# Side-chain replacements in a minibinder against a DUF4054 protein

The target is the DUF4054 domain-containing protein from Acinetobacter qingfengensis.

Target sequence: MSVNFTNKPNYFFFAQALINFLQGKIQSGVITDSRHSFALATIYETFGQDLAASTANLDGILNIADNYYAGDDPQQKLIEQYRINAESNQIEFIFNEATVNAIKYGAELHAPDPTLYE

Starting binder sequence: SKRAEALAEYNHAEFAYKLFDRFLKIKKPKYYRILASMAARMAPKLFKDKELNEILKKMKKAKSDKEAKKLAEEFKKALKKRVEEMKKEAEALQ

In silico complex, binder last:
């Protein structure tokens, strides 16, 4: 019997958690350039134990996360592209280099308007 | 099992609390009502909670950043209280 807690997961909350994780990795120096890969397990840990176990849920989360931007320009996004490789259980991010550098020097990341996801 | 379902709902609610608390530290009061509403949707017992819903109604009417912040702190306290109640309820089941 399935648990009914995932019928309409709030992907915006999970997207913010993912962005916080990425920002932390940029500021700590783990992410140093425009490309970085993570094990999917590492990404799922940012969402909690039992909330985002499928790649379908992750795609919904990433469709929000890839709209986060730095500064005053919504076109200066952090995530330019991402690729989920289910066979290797990896995700590769391609980042905007200017945005990564801006975050390293304390630029604020802005979420898209959450009312778009109500 | 009823216990397994209650524990899963508690885990979702605890996650909602932790993320909401973290979102308040971003200090963007114009989003606090929306974020609180999203947190409540993480679990049916949060969504149905009368106290949380009453605070959400007040947040919809907030006219200043200071009022929005005050109400968001009230929501956070009520959310934590409900999450802890849910934990005890789940632990009491067989």
């Amino acid at each position: 019997m399935s648990v009914n807690f995932t019928n309409k997961p709030n992907y915006f909350f999970f997207a913010q958690a993912l962005i916080n994780f990425l920002q932390g990795k940029i500021q700590s120096g783990v992410i140093t350039d425009s490309r970085h890969s993570f094990a999917l397990a590492t990404i799922y840990e940012t969402f909690g134990q039992d909330l985002a176990a499928s790649t379908a849920n992750l795609d919904g989360i990433l469709n929000i996360a890839d709209n986060y931007y730095a500064g005053d320009d919504p076109q200066q996004k952090l995530i330019e592209q991402y690729r989920i490789n289910a066979e290797s259980n990896q995700i590769e991010f391609i980042f905007n280099e200017a945005t990564v550098n801006a975050i390293k020097y304390g630029a604020e990341l802005h979420a898209p308007d959450p009312t778009l996801y109500e | 099992s009823k216990r397994a379902e209650a524990l899963a709902e508690y885990n979702h609610a605890e996650f909602a609390y932790k993320l909401f608390d973290r979102f308040l530290k971003i200090k963007k009061p114009k989003y606090y009502r929306i974020l609180a509403s999203m947190a409540a949707r993480m679990a049916p017992k949060l969504f149905k909670d009368k106290e949380l819903n009453e605070i959400l109604k007040k947040m919809k009417k907030a006219k200043s950043d200071k009022e929005a912040k005050k109400l968001a702190e009230e929501f956070k306290k009520a959310l934590k209280k409900r999450v802890e109640e849910m934990k005890k309820e789940a632990e009491a089941l067989q």

Every structure and binding outcome here is computed, and none has been measured.

## Trial 1: N11F and A39V

With N11F and A39V together, predicted binding worsens relative to the starting design, which remains the incumbent. The binder's N11, on helix 1, only grazes target D50, while A39, on helix 2, lies against target F13. The variant cannot be placed reliably, so its contacts are unknown. A branched valine may crowd the target's ring, but either replacement could be responsible.

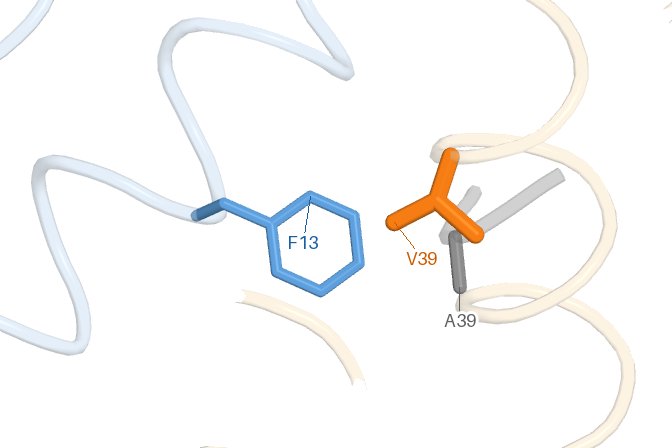
A39V beside target F13, with the old side chain in gray, the new one in orange and the target in blue. Throughout, dashed lines are the polar contacts of just the one model drawn; the text counts only contacts that most of the models share.

## Trial 2: L19I and A39F

After L19I and A39F, the binder is expected to bind more loosely, and the incumbent stays. Its L19, on helix 1, rests on target F13 and A17, so both replacements fall beside the same target ring. No dependable complex emerges. Isoleucine moves the branch toward the backbone and phenylalanine adds considerable bulk, and either might spoil the fit around target F13.

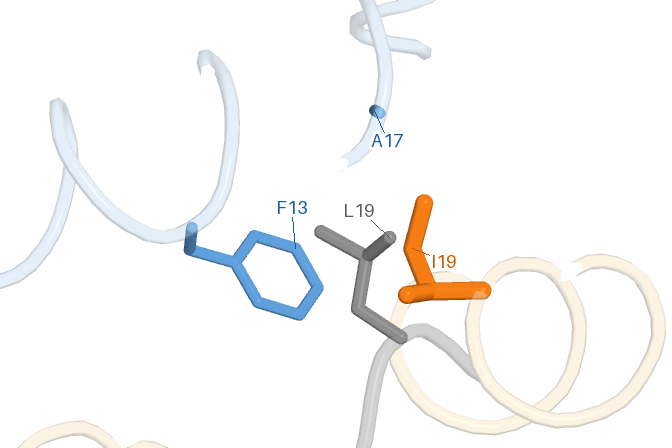
L19I with target F13 and A17.

## Trial 3: H12F and A16V

Carrying H12F and A16V, both on helix 1, the binder forms a stronger predicted interaction and becomes the incumbent. Its H12 lay against target F5, whereas the new phenylalanine meets target F14 and L51. At binder position 16, alanine hardly reached target F13, and valine packs against it. Elsewhere, binder M42 gains contact with target N10, and binder K28 loses its hydrogen bond to target H110.

Better coverage of the target's neighbouring rings, F13 and F14, plausibly outweighs that loss, though the credit cannot be divided between the replacements.

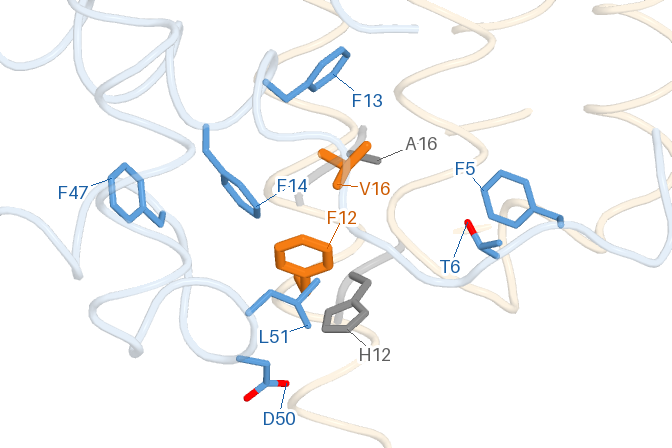
H12F and A16V among target residues including F5, F13, F14 and L51.

## Trial 4: A8N and M38Y

A8N and M38Y render the binder less potent in the prediction, and neither is kept. On helix 1, binder A8 brushes target D50, and asparagine finds no lasting partner. Binder M38, on helix 2, nestles among target N10, F12, F13, P114 and Y117. Tyrosine keeps most of these neighbours, trades Y117 for E118, and hydrogen-bonds to the target backbone at P114 and E118.

Those new bonds do not rescue the variant. A flexible methionine may suit this largely aromatic site better than a rigid ring, or asparagine, a poorer helix former than alanine, may carry the cost.

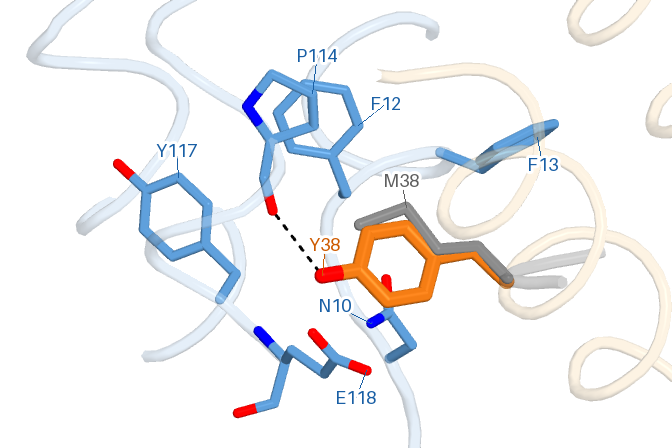
M38Y surrounded by target N10, F12, F13, P114, Y117 and E118.

## Trial 5: Y31K and L56M

Once Y31K and L56M are introduced, binding is expected to fall far below that of the incumbent, which stands. Binder Y31, on helix 2, lies against target P114, while L56, on helix 4, has no consistent contact with the target. The variant's placement is uncertain. Aromatic faces pair well with proline rings, so losing the tyrosine is the likelier cause, although L56M could affect the binder's fold.

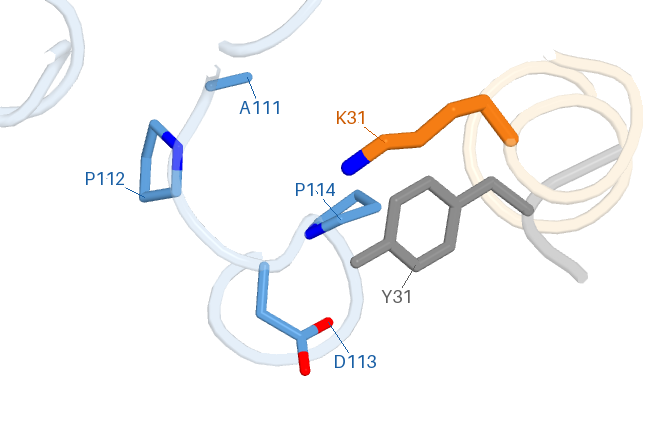
Y31K, overlaid on the incumbent's pose, near target A111, P112, D113 and P114.

## Trial 6: N11E and I34F

For N11E with I34F, computed binding worsens sharply, and the pair is dropped. In the incumbent, N11 just skims target Q49, and I34, on helix 2, fits against target P114, T115 and E118. There is no trustworthy model of the new contacts. Phenylalanine may be too large for that surface, and glutamate might be repelled by nearby target D50.

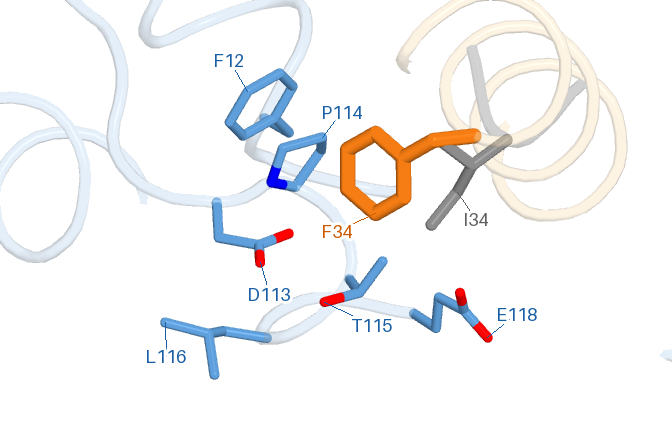
I34F, superposed on the incumbent's pose, with target residues including P114, T115 and E118.

## Trial 7: M42W

After M42W alone, the binder is predicted to bind far more loosely, so methionine stays. Binder M42, on helix 2, touches target N10, F13 and F14. With tryptophan there, no convincing binding mode is found. The probable explanation is steric: a slender thioether can bend around the target's rings, while a broad indole cannot.

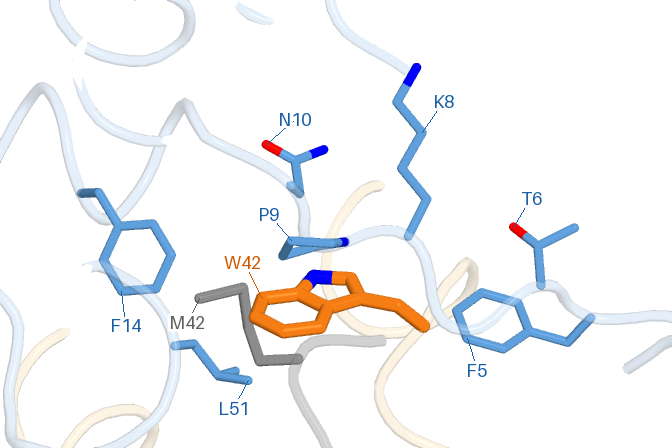
M42W, laid onto the incumbent's pose, with target residues including F5, N10, F14 and L51.

## Trial 8: Y31A

Y31A makes the binder much less potent by prediction, and the incumbent is unchanged. Alanine removes the ring that covers target P114, and the complex is no longer well defined. With no second replacement and no added charge, this trial points to the tyrosine itself, most plausibly through its packing on the proline.

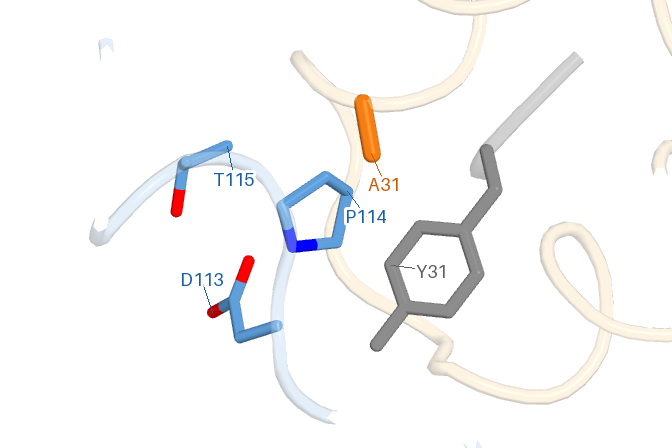
Y31A opposite target D113, P114 and T115.

## Trial 9: F20Y and I34V

With F20Y and I34V in place, binding is expected to increase, and this variant takes over as the incumbent. On helix 1, binder F20 packed against target F13, which the tyrosine touches only lightly in this model. Binder V34 keeps the same target partners as isoleucine: P114, T115 and E118. The contacts do not explain the gain, and neither replacement is tested alone.

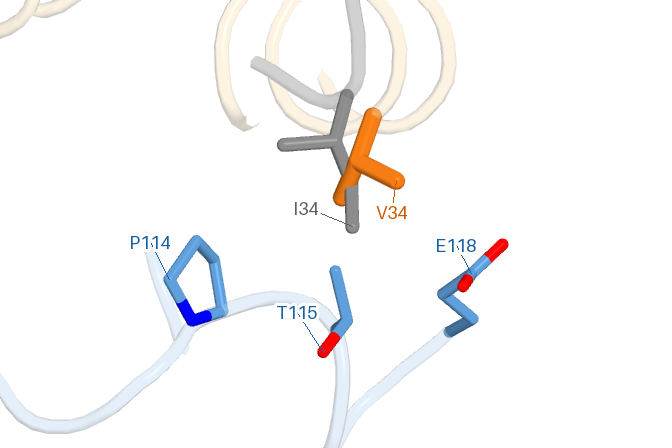
I34V against target P114, T115 and E118.

## Trial 10: R41L

The predicted consequence of R41L is much worse binding, so arginine is retained. Binder R41, on helix 2, makes only glancing contacts with target T6, N7, N10, Y117 and E118, yet the leucine variant cannot be positioned with confidence. Such light contacts hardly account for so large a loss. Perhaps this mostly polar rim, which includes the acidic E118, favors a positive charge over a hydrocarbon.

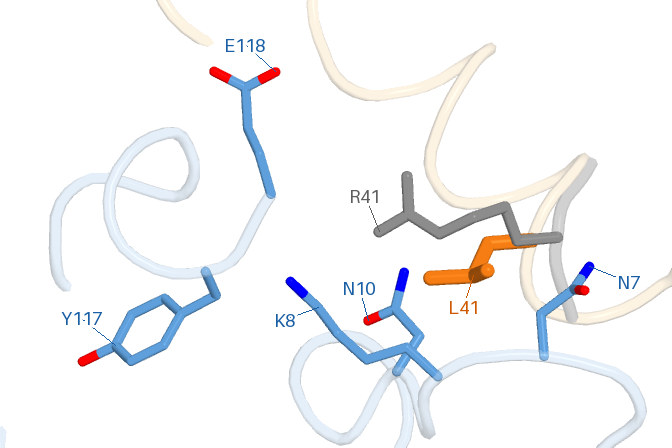
R41L, overlaid on the incumbent's pose, near target N7, K8, N10, Y117 and E118.

## Trial 11: R22Q

After R22Q, the binder is predicted to bind far more tightly, and the variant becomes the incumbent. Binder R22, on helix 1, hydrogen-bonded to target N20 and Q23 and also leaned on N20. Glutamine keeps only the hydrogen bond to N20, while binder V16 renews its packing against target F13.

A shorter, neutral amide may pair with the target's asparagine at less cost in desolvation and side-chain freedom, and may let the helix seat better.

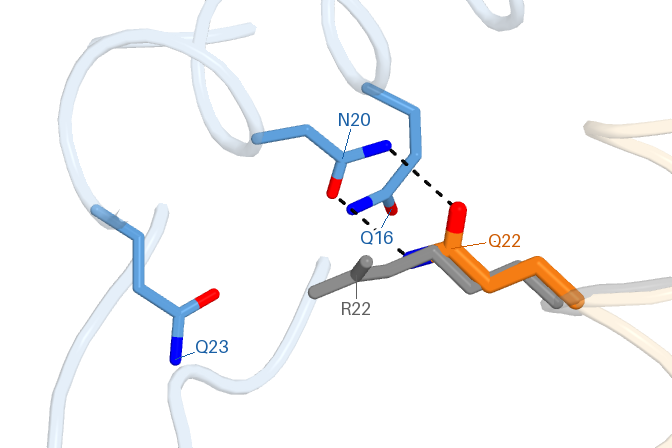
R22Q with target Q16, N20 and Q23.

## Trial 12: Q22K

Carrying Q22K, the binder forms a far weaker modelled interaction than the incumbent, which keeps its glutamine. Lysine preserves the hydrogen bond to target N20 and adds packing against it, much as arginine did. Since all three side chains make that bond, its presence cannot explain their ranking. The two that fare worse are long and positively charged, which suggests that length, charge or both are unwelcome here.

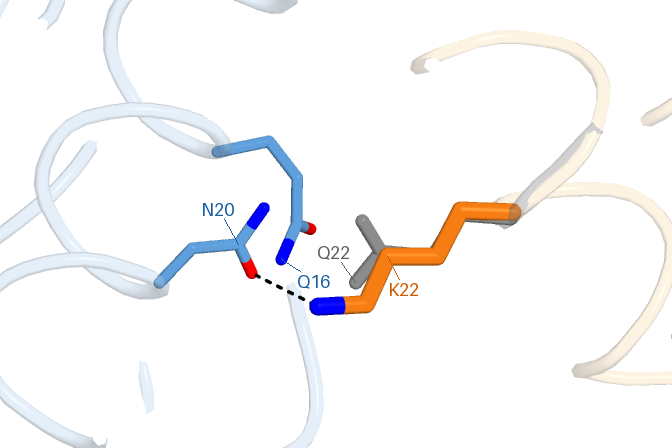
Q22K beside target Q16 and N20.

## Trial 13: Y31Q and M38T

Y31Q and M38T leave the binder with much lower predicted potency, and both are discarded. Binder Y31 now covers target D113 and P114, of which glutamine retains only P114. Threonine at binder position 38 still reaches target N10 and F13 but gives up F12, P114, Y117 and E118. Elsewhere, binder K27 gains a hydrogen bond to the backbone of target P112, and binder F12 loses target G48.

Helix 2 seems to lose much of its hold on the target's C-terminal segment, and both replacements could contribute.

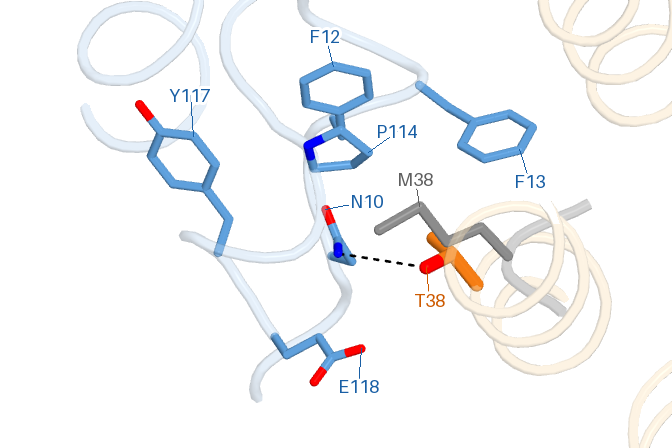
M38T among target N10, F12, F13, P114, Y117 and E118.

## Trial 14: V16G and L19Q

Once V16G and L19Q are made, binding is expected to decrease, and the incumbent holds. Glycine scarcely touches target F13, where valine packed. Binder L19 spans target F13, Q16 and A17, but glutamine keeps only F13.

The rest of helix 1 adjusts. Binder F12 exchanges target G48 for L51, binder F15 loses target F47 and G48 while gaining F13, and binder Q22 picks up target Q16. Thinner nonpolar packing is a reasonable explanation, and glycine may also loosen the helix.

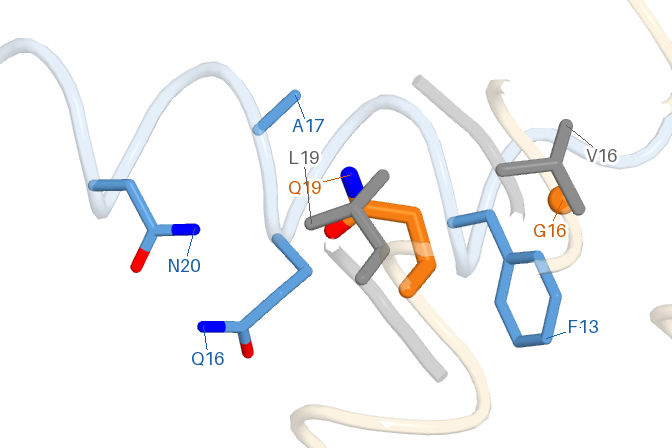
L19Q and V16G with target F13, Q16, A17 and N20.

## Trial 15: F15R

In the case of F15R, predicted binding worsens, and phenylalanine stays. From helix 1, binder F15 sits among target F14, A17, F47 and G48. Arginine merely skirts target E45, T46, F47 and G48, and binder F12 also loses its contact with target G48. Bringing a positive charge near the target's E45 apparently does not repay the loss of a ring from this hydrophobic patch.

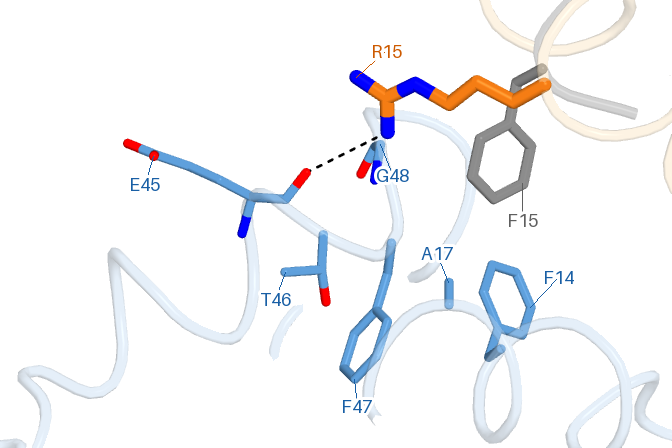
F15R near target F14, A17, E45, T46, F47 and G48.

## Trial 16: F12V and A39L

After F12V and A39L, the binder is expected to bind much more loosely, and neither is carried forward. In the incumbent, binder F12 contacts target F14, G48 and Q49, and binder A39 abuts target F13. The variant yields no reliable arrangement. Valine may be too short to stand in for the ring, and leucine too large for the alanine's space. Every enlargement of A39 accompanies a loss, though always alongside another replacement.

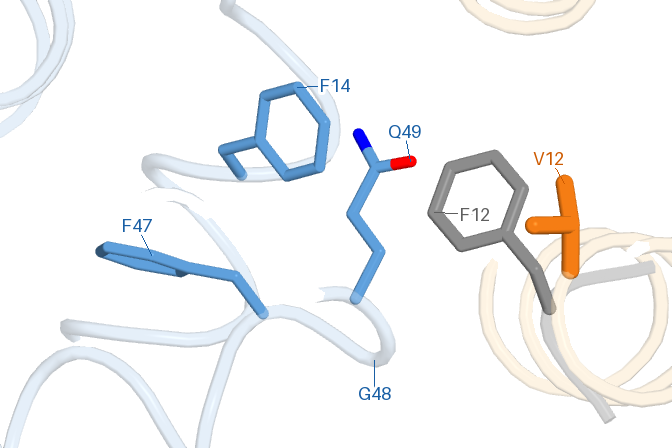
F12V, superposed on the incumbent's pose, with target F14, F47, G48 and Q49.

## The design with H12F, A16V, F20Y, R22Q and I34V

The best design of the series is the incumbent from trial 11. Its interface is confidently modelled, and its predicted binding is far better than that of the start.

Final binder sequence: SKRAEALAEYNFAEFVYKLYDQFLKIKKPKYYRVLASMAARMAPKLFKDKELNEILKKMKKAKSDKEAKKLAEEFKKALKKRVEEMKKEAEALQ

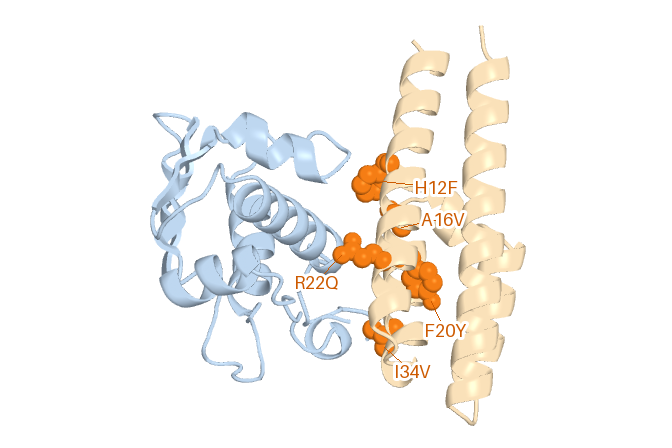
The whole final complex, with the target in pale blue, the binder in pale orange and the side chains that differ from the start as orange spheres.

The predictions favor a hydrophobic face, built from two helices, around target F13 and F14. On binder helix 1, that means aromatic rings at 12 and 15 for target F14 and the region around G48, and aliphatic V16 and L19 against target F13. Binder Y20 and F23 also pack against that ring in the final model. At binder position 22, neutral glutamine is strongly preferred to arginine or lysine as the partner for target N20.

On binder helix 2, the models favor tyrosine at 31 over target P114, with a compact branched residue at 34 and L35 alongside. Flexible methionines at 38 and 42 fit among the target's rings, and alanine is the safest choice at 39. At the polar edge, binder R41 is worth keeping despite its light contacts, and binder R33, never varied, forms a salt bridge with target E118.

The single replacements argue most clearly against positive charge at binder position 15 or 22, removing the ring at 31, leucine at 41 and tryptophan at 42. Paired replacements add more tentative warnings against bulk at 34 or 39, exchanging M38, and stripping nonpolar surface from 12, 16 or 19. Overall, the predictions favor well-fitted nonpolar packing over additional hydrogen bonds.